Side-chain replacements in a nanobody against a CRM domain protein

The target, from a CRM domain-containing protein of the Terrabacteria group: MLTTKQKCELRSLAQTIKPVFQIGKEGITENMARDILAYLNKNELMKISILQNCSLTKEEATSELEALDITVVQKIGRQLVCYKQSDNAKKPIIFEK

The starting binder, a nanobody (VHH): QVQLVESGGGVVQPGRSLRLSCAASGFASGDFAMGWYRQAPGKQRELVASIKIVTGDTNYADSVKGRFTISRDNSKNTMYLQMNSLKPEDTAVYYCAKGRDLTKGDPKYWGQGTQVTVSS

Structure prediction before any mutation:
Amino acid sequence: MLTTKQKCELRSLAQTIKPVFQIGKEGITENMARDILAYLNKNELMKISILQNCSLTKEEATSELEALDITVVQKIGRQLVCYKQSDNAKKPIIFEK
Amino acid sequence: QVQLVESGGGVVQPGRSLRLSCAASGFASGDFAMGWYRQAPGKQRELVASIKIVTGDTNYADSVKGRFTISRDNSKNTMYLQMNSLKPEDTAVYYCAKGRDLTKGDPKYWGQGTQVTVSS
């Protein structure tokens, strides 16, 4: 559980982040899911975009990511801001008290 | 479209083992949970075991913990249920299922079912 304050902190950090994954025609494949989890293991925070040729709604994509224990903290246009805490992060996100 | 084909059911004596197989084919976005349900005569279908394909996380019904083991061969896209120390109460039609998170009651795809009978 992320608090409302922590979600706001994550949204602020994400303002300068560019999408690192693009969900296309095939949706979130098994290989993409592995790559997403590996990325979050090192970085904790990312943006992912939903391409125009993808039939998934933001809500469907959010549900698929949440099934991987990923938190979607913001939905902006066709982009999702995603967070997963990791003990192996290169630069761990530290929340303010 | 996802297809699921079960095999390995049969009639066995109590205390014996069976291994069920579920071959999966086709594609489904984000549906990385697979598992086994069973339905005995006059009872509701219940989740027996599940595995999350990407993480490897497993879940078992209390009635089968320690006796049943779910696994997956990633190279063959085939899921297995090893059923040891079988009891008459395990008699049921066993169904392979796939979906987003089977522990939350969200199967999207079902196999045809395979009968397991444990007769005393």
């Amino acid at each position: 559980m992320l608090t409302t304050k922590q979600k706001c902190e994550l949204r602020s950090l994400a303002q300068t982040i560019k999408p690192v994954f693009q969900i296309g025609k095939e949706g979130i494949t098994e290989n993409m899911a592995r790559d997403i989890l590996a990325y979050l293991n090192k970085n904790e925070l990312m943006k992912i975009s939903i391409l125009q040729n993808c039939s998934l709604t933001k809500e469907e994509a959010t549900s698929e990511l949440e099934a991987l224990d990923i938190t979607v903290v913001q939905k902006i246009g066709r982009q999702l801001v995603c967070y997963k805490q990791s003990d192996n992060a290169k630069k761990p996100i530290i929340f303010e008290k | 479209q996802v297809q699921l084909v079960e095999s390995g059911g049969g009639v066995v004596q109590p205390g014996r083992s069976l291994r069920l197989s579920c071959a999966a084919s086709g594609f489904a976005s984000g549906d990385f949970a697979m598992g086994w349900y069973r339905q005995a005569p006059g009872k509701q279908r219940e989740l027996v075991a599940s595995i999350k394909i990407v993480t490897g996380d497993t879940n078992y019904a209390d009635s089968v913990k320690g006796r049943f083991t779910i696994s997956r061969d990633n190279s063959k896209n085939t899921m297995y249920l090893q059923m040891n120390s079988l009891k008459p109460e395990d008699t049921a039609v066993y169904y392979c299922a796939k979906g987003r998170d089977l522990t939350k009651g969200d199967p999207k795809y079902w196999g045809q079912g395979t009968q397991v009978t444990v007769s005393s």

The site joins two stretches of the target. One runs from loop residues E26, G27, I28 and T29 into helical residues E30, A33, R34 and L37. The other supplies helical S63, E64, E66, A67 and L68, with L56 and D69 in flanking loops. The surface thus mixes nonpolar side chains with several acids. Both chains are numbered sequentially, without an antibody numbering scheme.

All structures and effects on binding described here are inferred by computation, and none has been measured. Each mutant is made from the best design so far, called the reference, and compared with it. Replacements are always in the binder, and the starting nanobody is the first reference.

What follows from I53L, where the CDR2 isoleucine only grazes target E30 and R34? The replacement is predicted to be helpful, and this mutant becomes the reference. Leucine touches the same residues just as lightly, while binder S29 in CDR1 gains a contact with target L56. Moving the branch point of the side chain may let the loops settle a little differently, so the benefit is probably indirect.

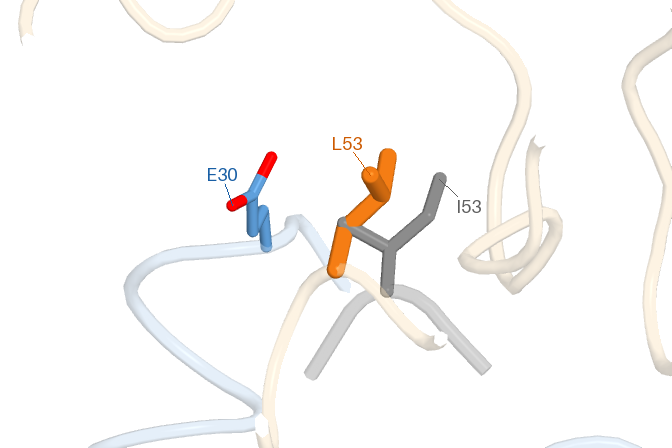
I53L beside target E30, with the old side chain in gray, the new one in orange and the target in blue. Here and below, any dashes link polar atoms that lie close in one sampled model; the text counts only contacts that most of the models share.

Binder F32 in CDR1 rests against target I28, T29, E30, A33 and L68, and binder V54 in CDR2 against target A33 and R34. How does F32Y/V54S fare? It is predicted to be very harmful, and the mutant cannot be placed reliably on the target. Both replacements bring a hydroxyl to a largely nonpolar contact, and serine also removes bulk. Either could be responsible.

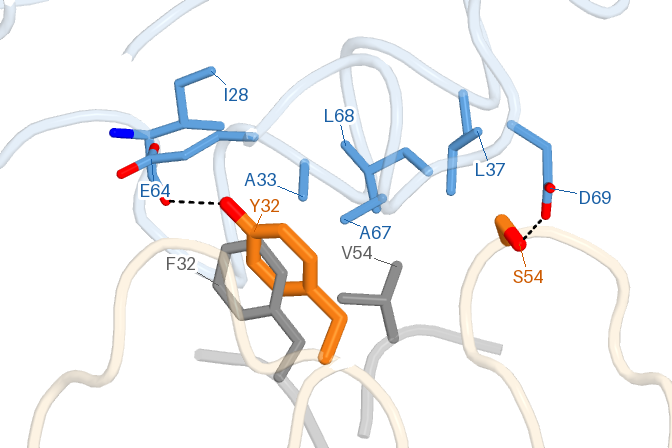
F32Y/V54S with target residues including I28, A33, L37 and L68.

Can histidine stand in for binder L53, which lightly brushes target E30 and R34? L53H is predicted to be strongly harmful, leaving the binding geometry uncertain. Such faint contacts do not explain so large a loss. Since isoleucine and leucine both serve, an aliphatic side chain may be needed here to support the binder's own loops.

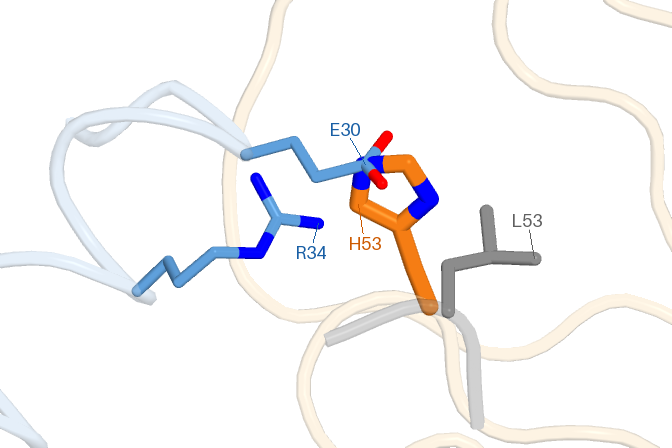
L53H, overlaid on the earlier design's pose, near target E30 and R34.

Binder S29 lies against target G27 and L56 and hydrogen bonds to target E64 and the backbone of I28. What does S29R do? The prediction is that it is very harmful, with no dependable arrangement of the complex. Arginine might seem a good partner for the nearby acid, but it is probably too long to reproduce serine's close hydrogen bonds beside the target backbone.

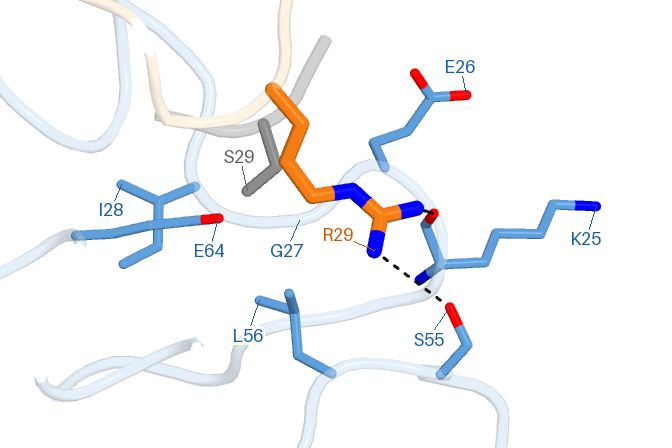
S29R among target residues including E26, G27, I28, L56 and E64.

How about S29Y, which keeps a hydroxyl at the position that bonds to target I28 and E64? This too is predicted to be highly harmful, and no clear binding mode emerges. Tyrosine carries its hydroxyl at the far end of a rigid ring, likely well beyond the spot where serine meets its partners.

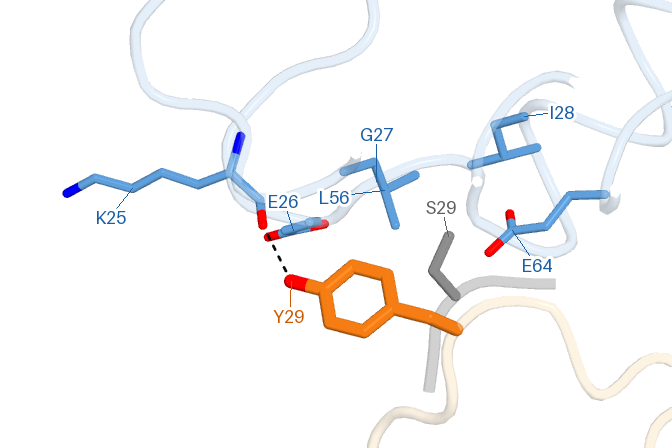
S29Y with target K25 through I28, L56 and E64.

Binder G30 in CDR1 makes a backbone-to-backbone hydrogen bond with target I28. What happens with G30K? The lysine is predicted to be severely harmful, and the nanobody's position becomes uncertain. Although lysine has the same backbone bonding groups, glycine permits close approaches and backbone angles that other residues disfavor, and this bond may depend on them.

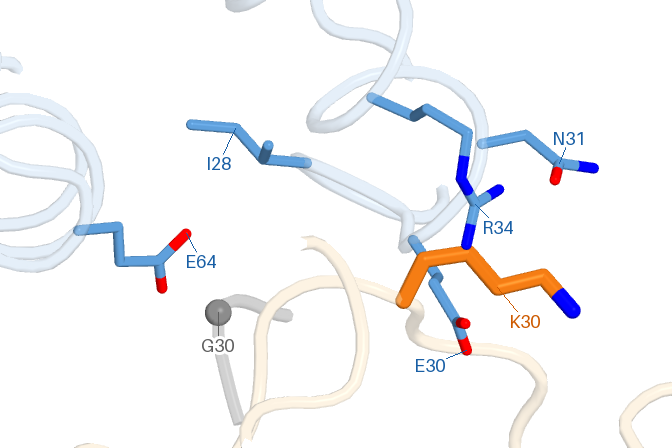
G30K, laid onto the earlier design's pose, with target I28, E30, N31, R34 and E64.

What if S29G removes the serine side chain from its place among target G27, I28, L56 and E64? The replacement is predicted to be harmful, though less so than arginine or tyrosine. This mutant also lacks a trustworthy placement. Glycine cannot crowd anything, which suggests that serine offers more than small size, perhaps through its hydroxyl or by keeping the loop less flexible.

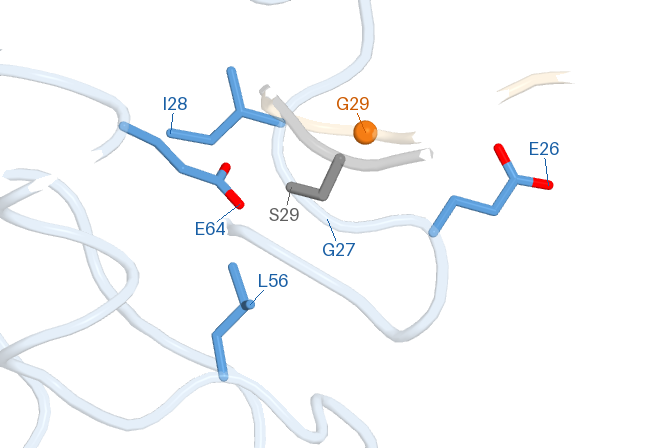
S29G with target E26, G27, I28, L56 and E64.

In CDR2, binder V54 meets target A33 and R34, while binder T55 just reaches target L37. What is the effect of V54I/T55F? The pair is predicted to be harmless, performing about as well as the reference, and is not carried forward. Isoleucine keeps valine's contacts and adds target E30, and phenylalanine settles against target L37. This edge seems to have room for larger nonpolar groups, but the added contact brings no evident gain.

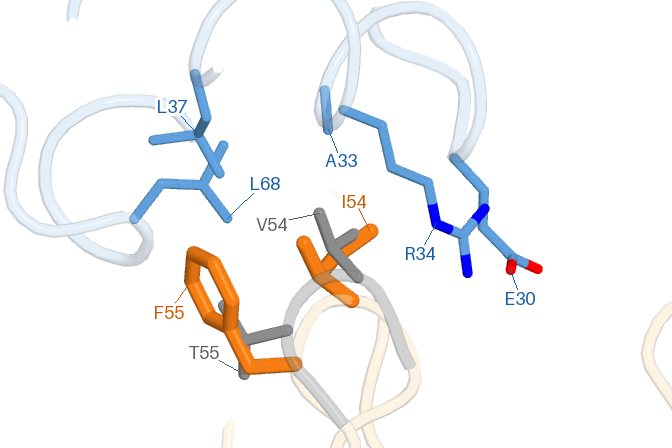
V54I/T55F with target E30, A33, R34, L37 and L68.

How does CDR1 respond to S29L/F32H, which replaces the serine bonded to target I28 and E64 and the ring lying between target I28, A33 and L68? Together they are predicted to be very harmful, and the complex is no longer well defined. Leucine has no hydroxyl to offer, and histidine is more polar than phenylalanine. Both are plausible costs, but this mutant cannot separate them.

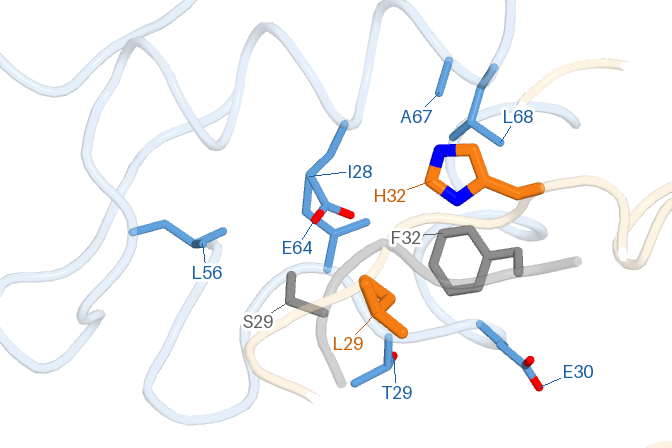
S29L/F32H with target residues including I28, L56, E64 and L68.

Binder F32 touches the acidic target E30 as well as target I28, T29, A33 and L68. What comes of F32R alone? Arginine is predicted to be strongly harmful, with no reliable fit to the site. The likely reason is that the phenyl ring covers a mostly nonpolar patch, where burying a charge would be costly even with an acid nearby.

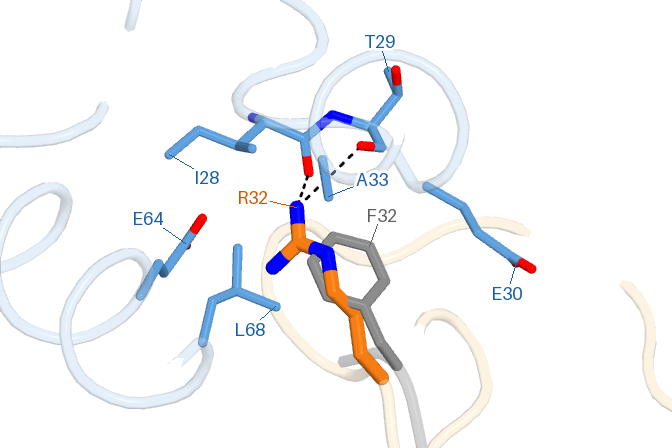
F32R with target I28, T29, E30, A33, E64 and L68.

Suppose S29H/F32M puts another hydrogen-bonding residue where serine meets target I28 and E64, and another nonpolar one where phenylalanine meets target I28, A33 and L68. What results? The combination is predicted to be very harmful, and its contacts cannot be assigned with confidence. Histidine's bulk would fit the pattern of the larger replacements at binder position 29, so methionine's own effect remains unknown.

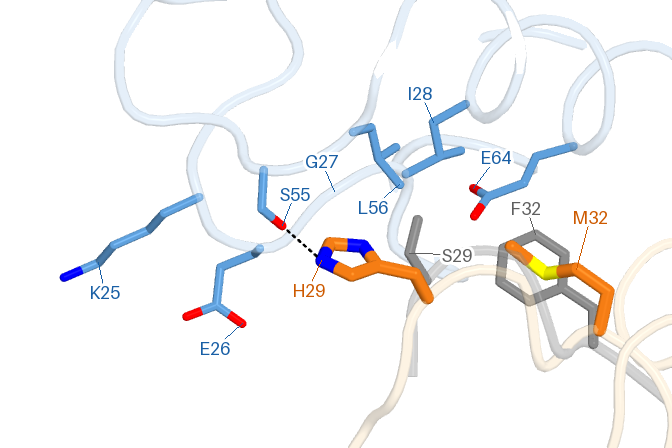
S29H/F32M with target residues including G27, I28, L56 and E64.

Binder S29 and G30 both hydrogen bond to the backbone of target I28. What happens when S29Y/G30K changes them together? Like each replacement alone, the pair is predicted to be highly harmful. No convincing complex forms, and it appears that neither change makes room for the other.

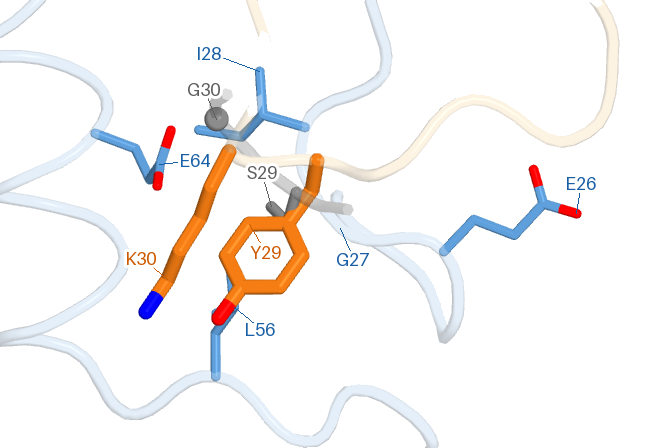
S29Y/G30K with target E26, G27, I28, L56 and E64.

Binder D31 in CDR1 has no lasting contact with the target. Binder R100 in CDR3 hydrogen bonds to target S63, lies against E64 and A67, and forms a salt bridge with E64. How does D31L/R100K compare? It is predicted to be helpful, and both replacements join I53L in the reference.

Lysine keeps the bond to target S63 and the contact with E64, without the salt bridge or the A67 contact. The new leucine finds no steady target partner. Elsewhere, binder L53 now rests on target E30, and binder F32 loses target T29. Removing an aspartate near an acidic surface may help, but the contacts give no clear explanation, and neither replacement can take the credit alone.

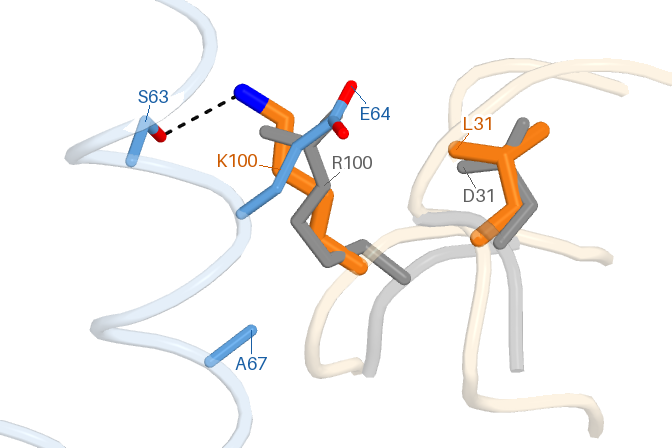
D31L/R100K with target S63, E64 and A67.

In this new reference, what does G30D do to the glycine whose backbone pairs with that of target I28? It is predicted to be severely harmful, leaving no settled binding mode. Aspartate may be repelled by target E64, but the positively charged lysine also fares badly here. The simpler inference is that the position needs glycine's compactness or backbone freedom.

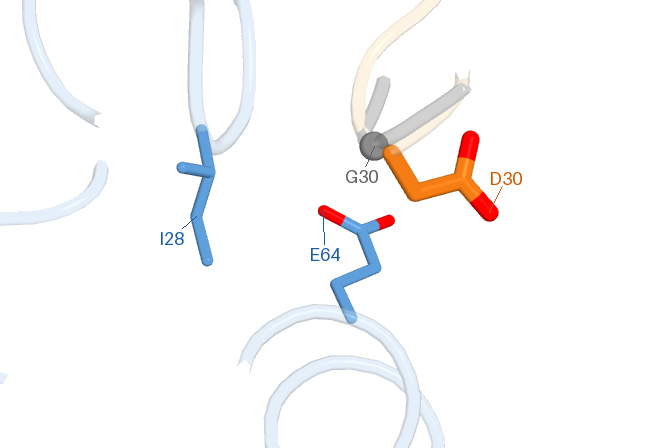
G30D with target I28 and E64.

Binder K98 in CDR3 makes no persistent contact with the target. What should be expected of K98L? The replacement is predicted to be helpful and is added to the reference. Leucine has no steady contact either, but binder F32 trades target E30 for E64, and binder K100 gains target A67. These shifts suggest an effect within the nanobody, perhaps better packing at the base of CDR3 that adjusts how the loops are presented.

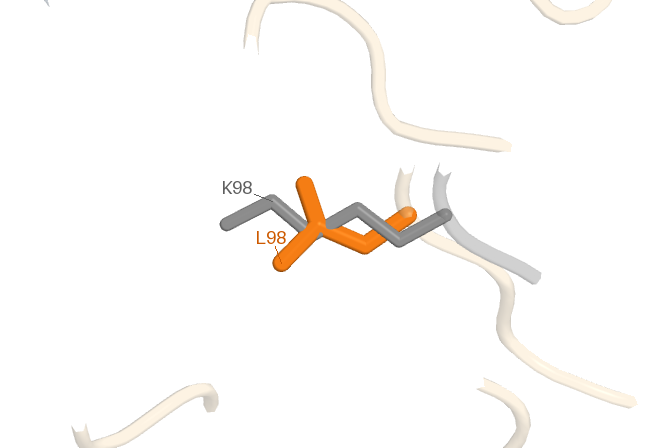
K98L, with no target residue close enough to be drawn.

Binder V54 now sits against target R34 and L37. How does V54Q turn out? Glutamine is predicted to be very harmful, and the mutant has no dependable position on the target. A flexible amide is probably a poor match for the leucine it would face. That reading agrees with the earlier pairs, in which isoleucine at this position is tolerated and serine accompanies a large loss.

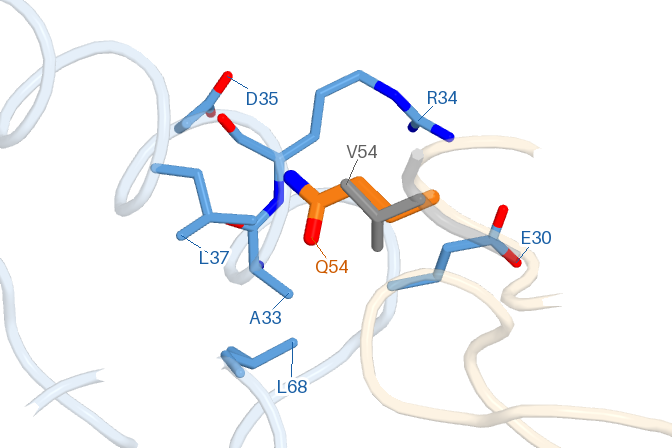
V54Q, overlaid on the earlier design's pose, with target residues including A33, R34 and L37.

With K98L in place, the backbone of binder G30 hydrogen bonds to target E64 as well as I28. What does G30D do in this setting? Once again it is predicted to be strongly harmful, with the binding geometry unresolved. The apparent need for glycine survives the change in CDR3.

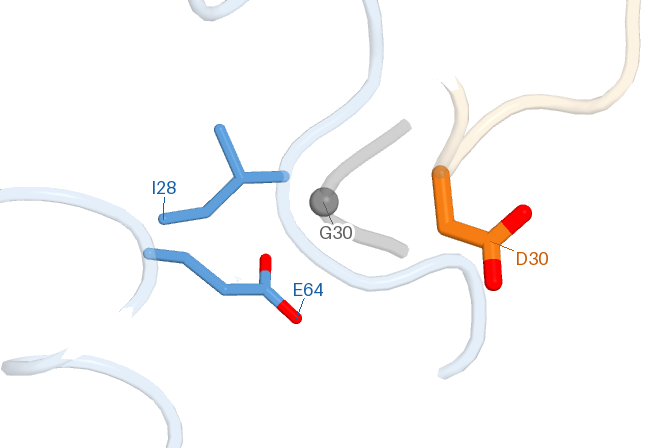
G30D shown with target residues I28 and E64.

What of G30K/K100F, which replaces that same glycine along with the lysine that bonds to target S63 and lies along E64 and A67? This mutant is predicted to be very harmful and cannot be positioned with any assurance. Phenylalanine gives up a positive charge beside an acid, but G30K alone is already very damaging in an earlier reference, so little can be concluded about K100F.

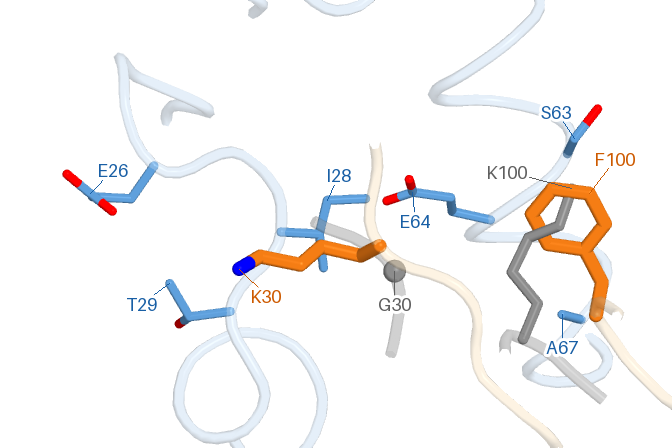
G30K/K100F with target E26, I28, T29, S63, E64 and A67.

The best design overall is D31L/I53L/K98L/R100K, which is predicted to be far better than the starting nanobody and has a confidently modelled interface. Its sequence: QVQLVESGGGVVQPGRSLRLSCAASGFASGLFAMGWYRQAPGKQRELVASIKLVTGDTNYADSVKGRFTISRDNSKNTMYLQMNSLKPEDTAVYYCALGKDLTKGDPKYWGQGTQVTVSS

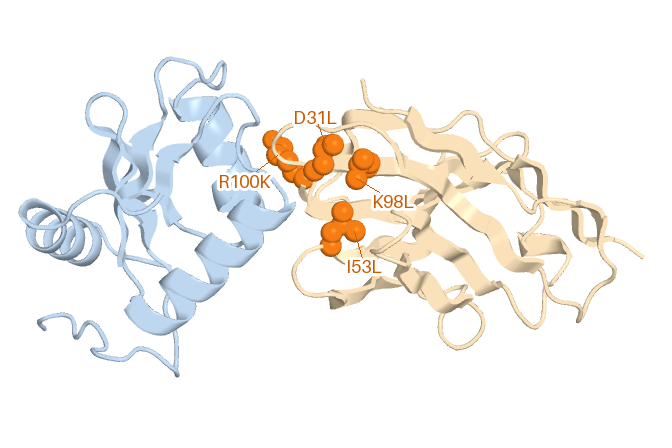
The whole final complex, with the target in pale blue, the binder in pale orange and the side chains that differ from the start as orange spheres.

Against this target, the predictions favor a closely fitted CDR1. Binder S29 and G30 both hydrogen bond to target E64 and the backbone of I28, and appear to need a small hydroxyl side chain and no side chain, respectively. Binder F32 covers target I28, A33, E64 and L68 and is best kept as a nonpolar ring, although only arginine is tested there alone. In CDR2, aliphatic residues are favored: leucine at binder position 53 beside target E30, and valine or perhaps isoleucine at binder position 54 against target R34 and L37.

Around this center, the modelled interface matches target acids with positive charges. Binder K52 forms a salt bridge with target D69, framework R72 with target E30, and binder K108 with target E64, while binder K100 hydrogen bonds to target S63. The predictions argue against enlarging or removing the side chain at binder position 29, adding one at 30, placing arginine at 32, or making 53 or 54 polar. They favor preserving the central contacts and adjusting their surroundings, where every helpful mutant includes a new leucine at a position with little or no direct contact with the target.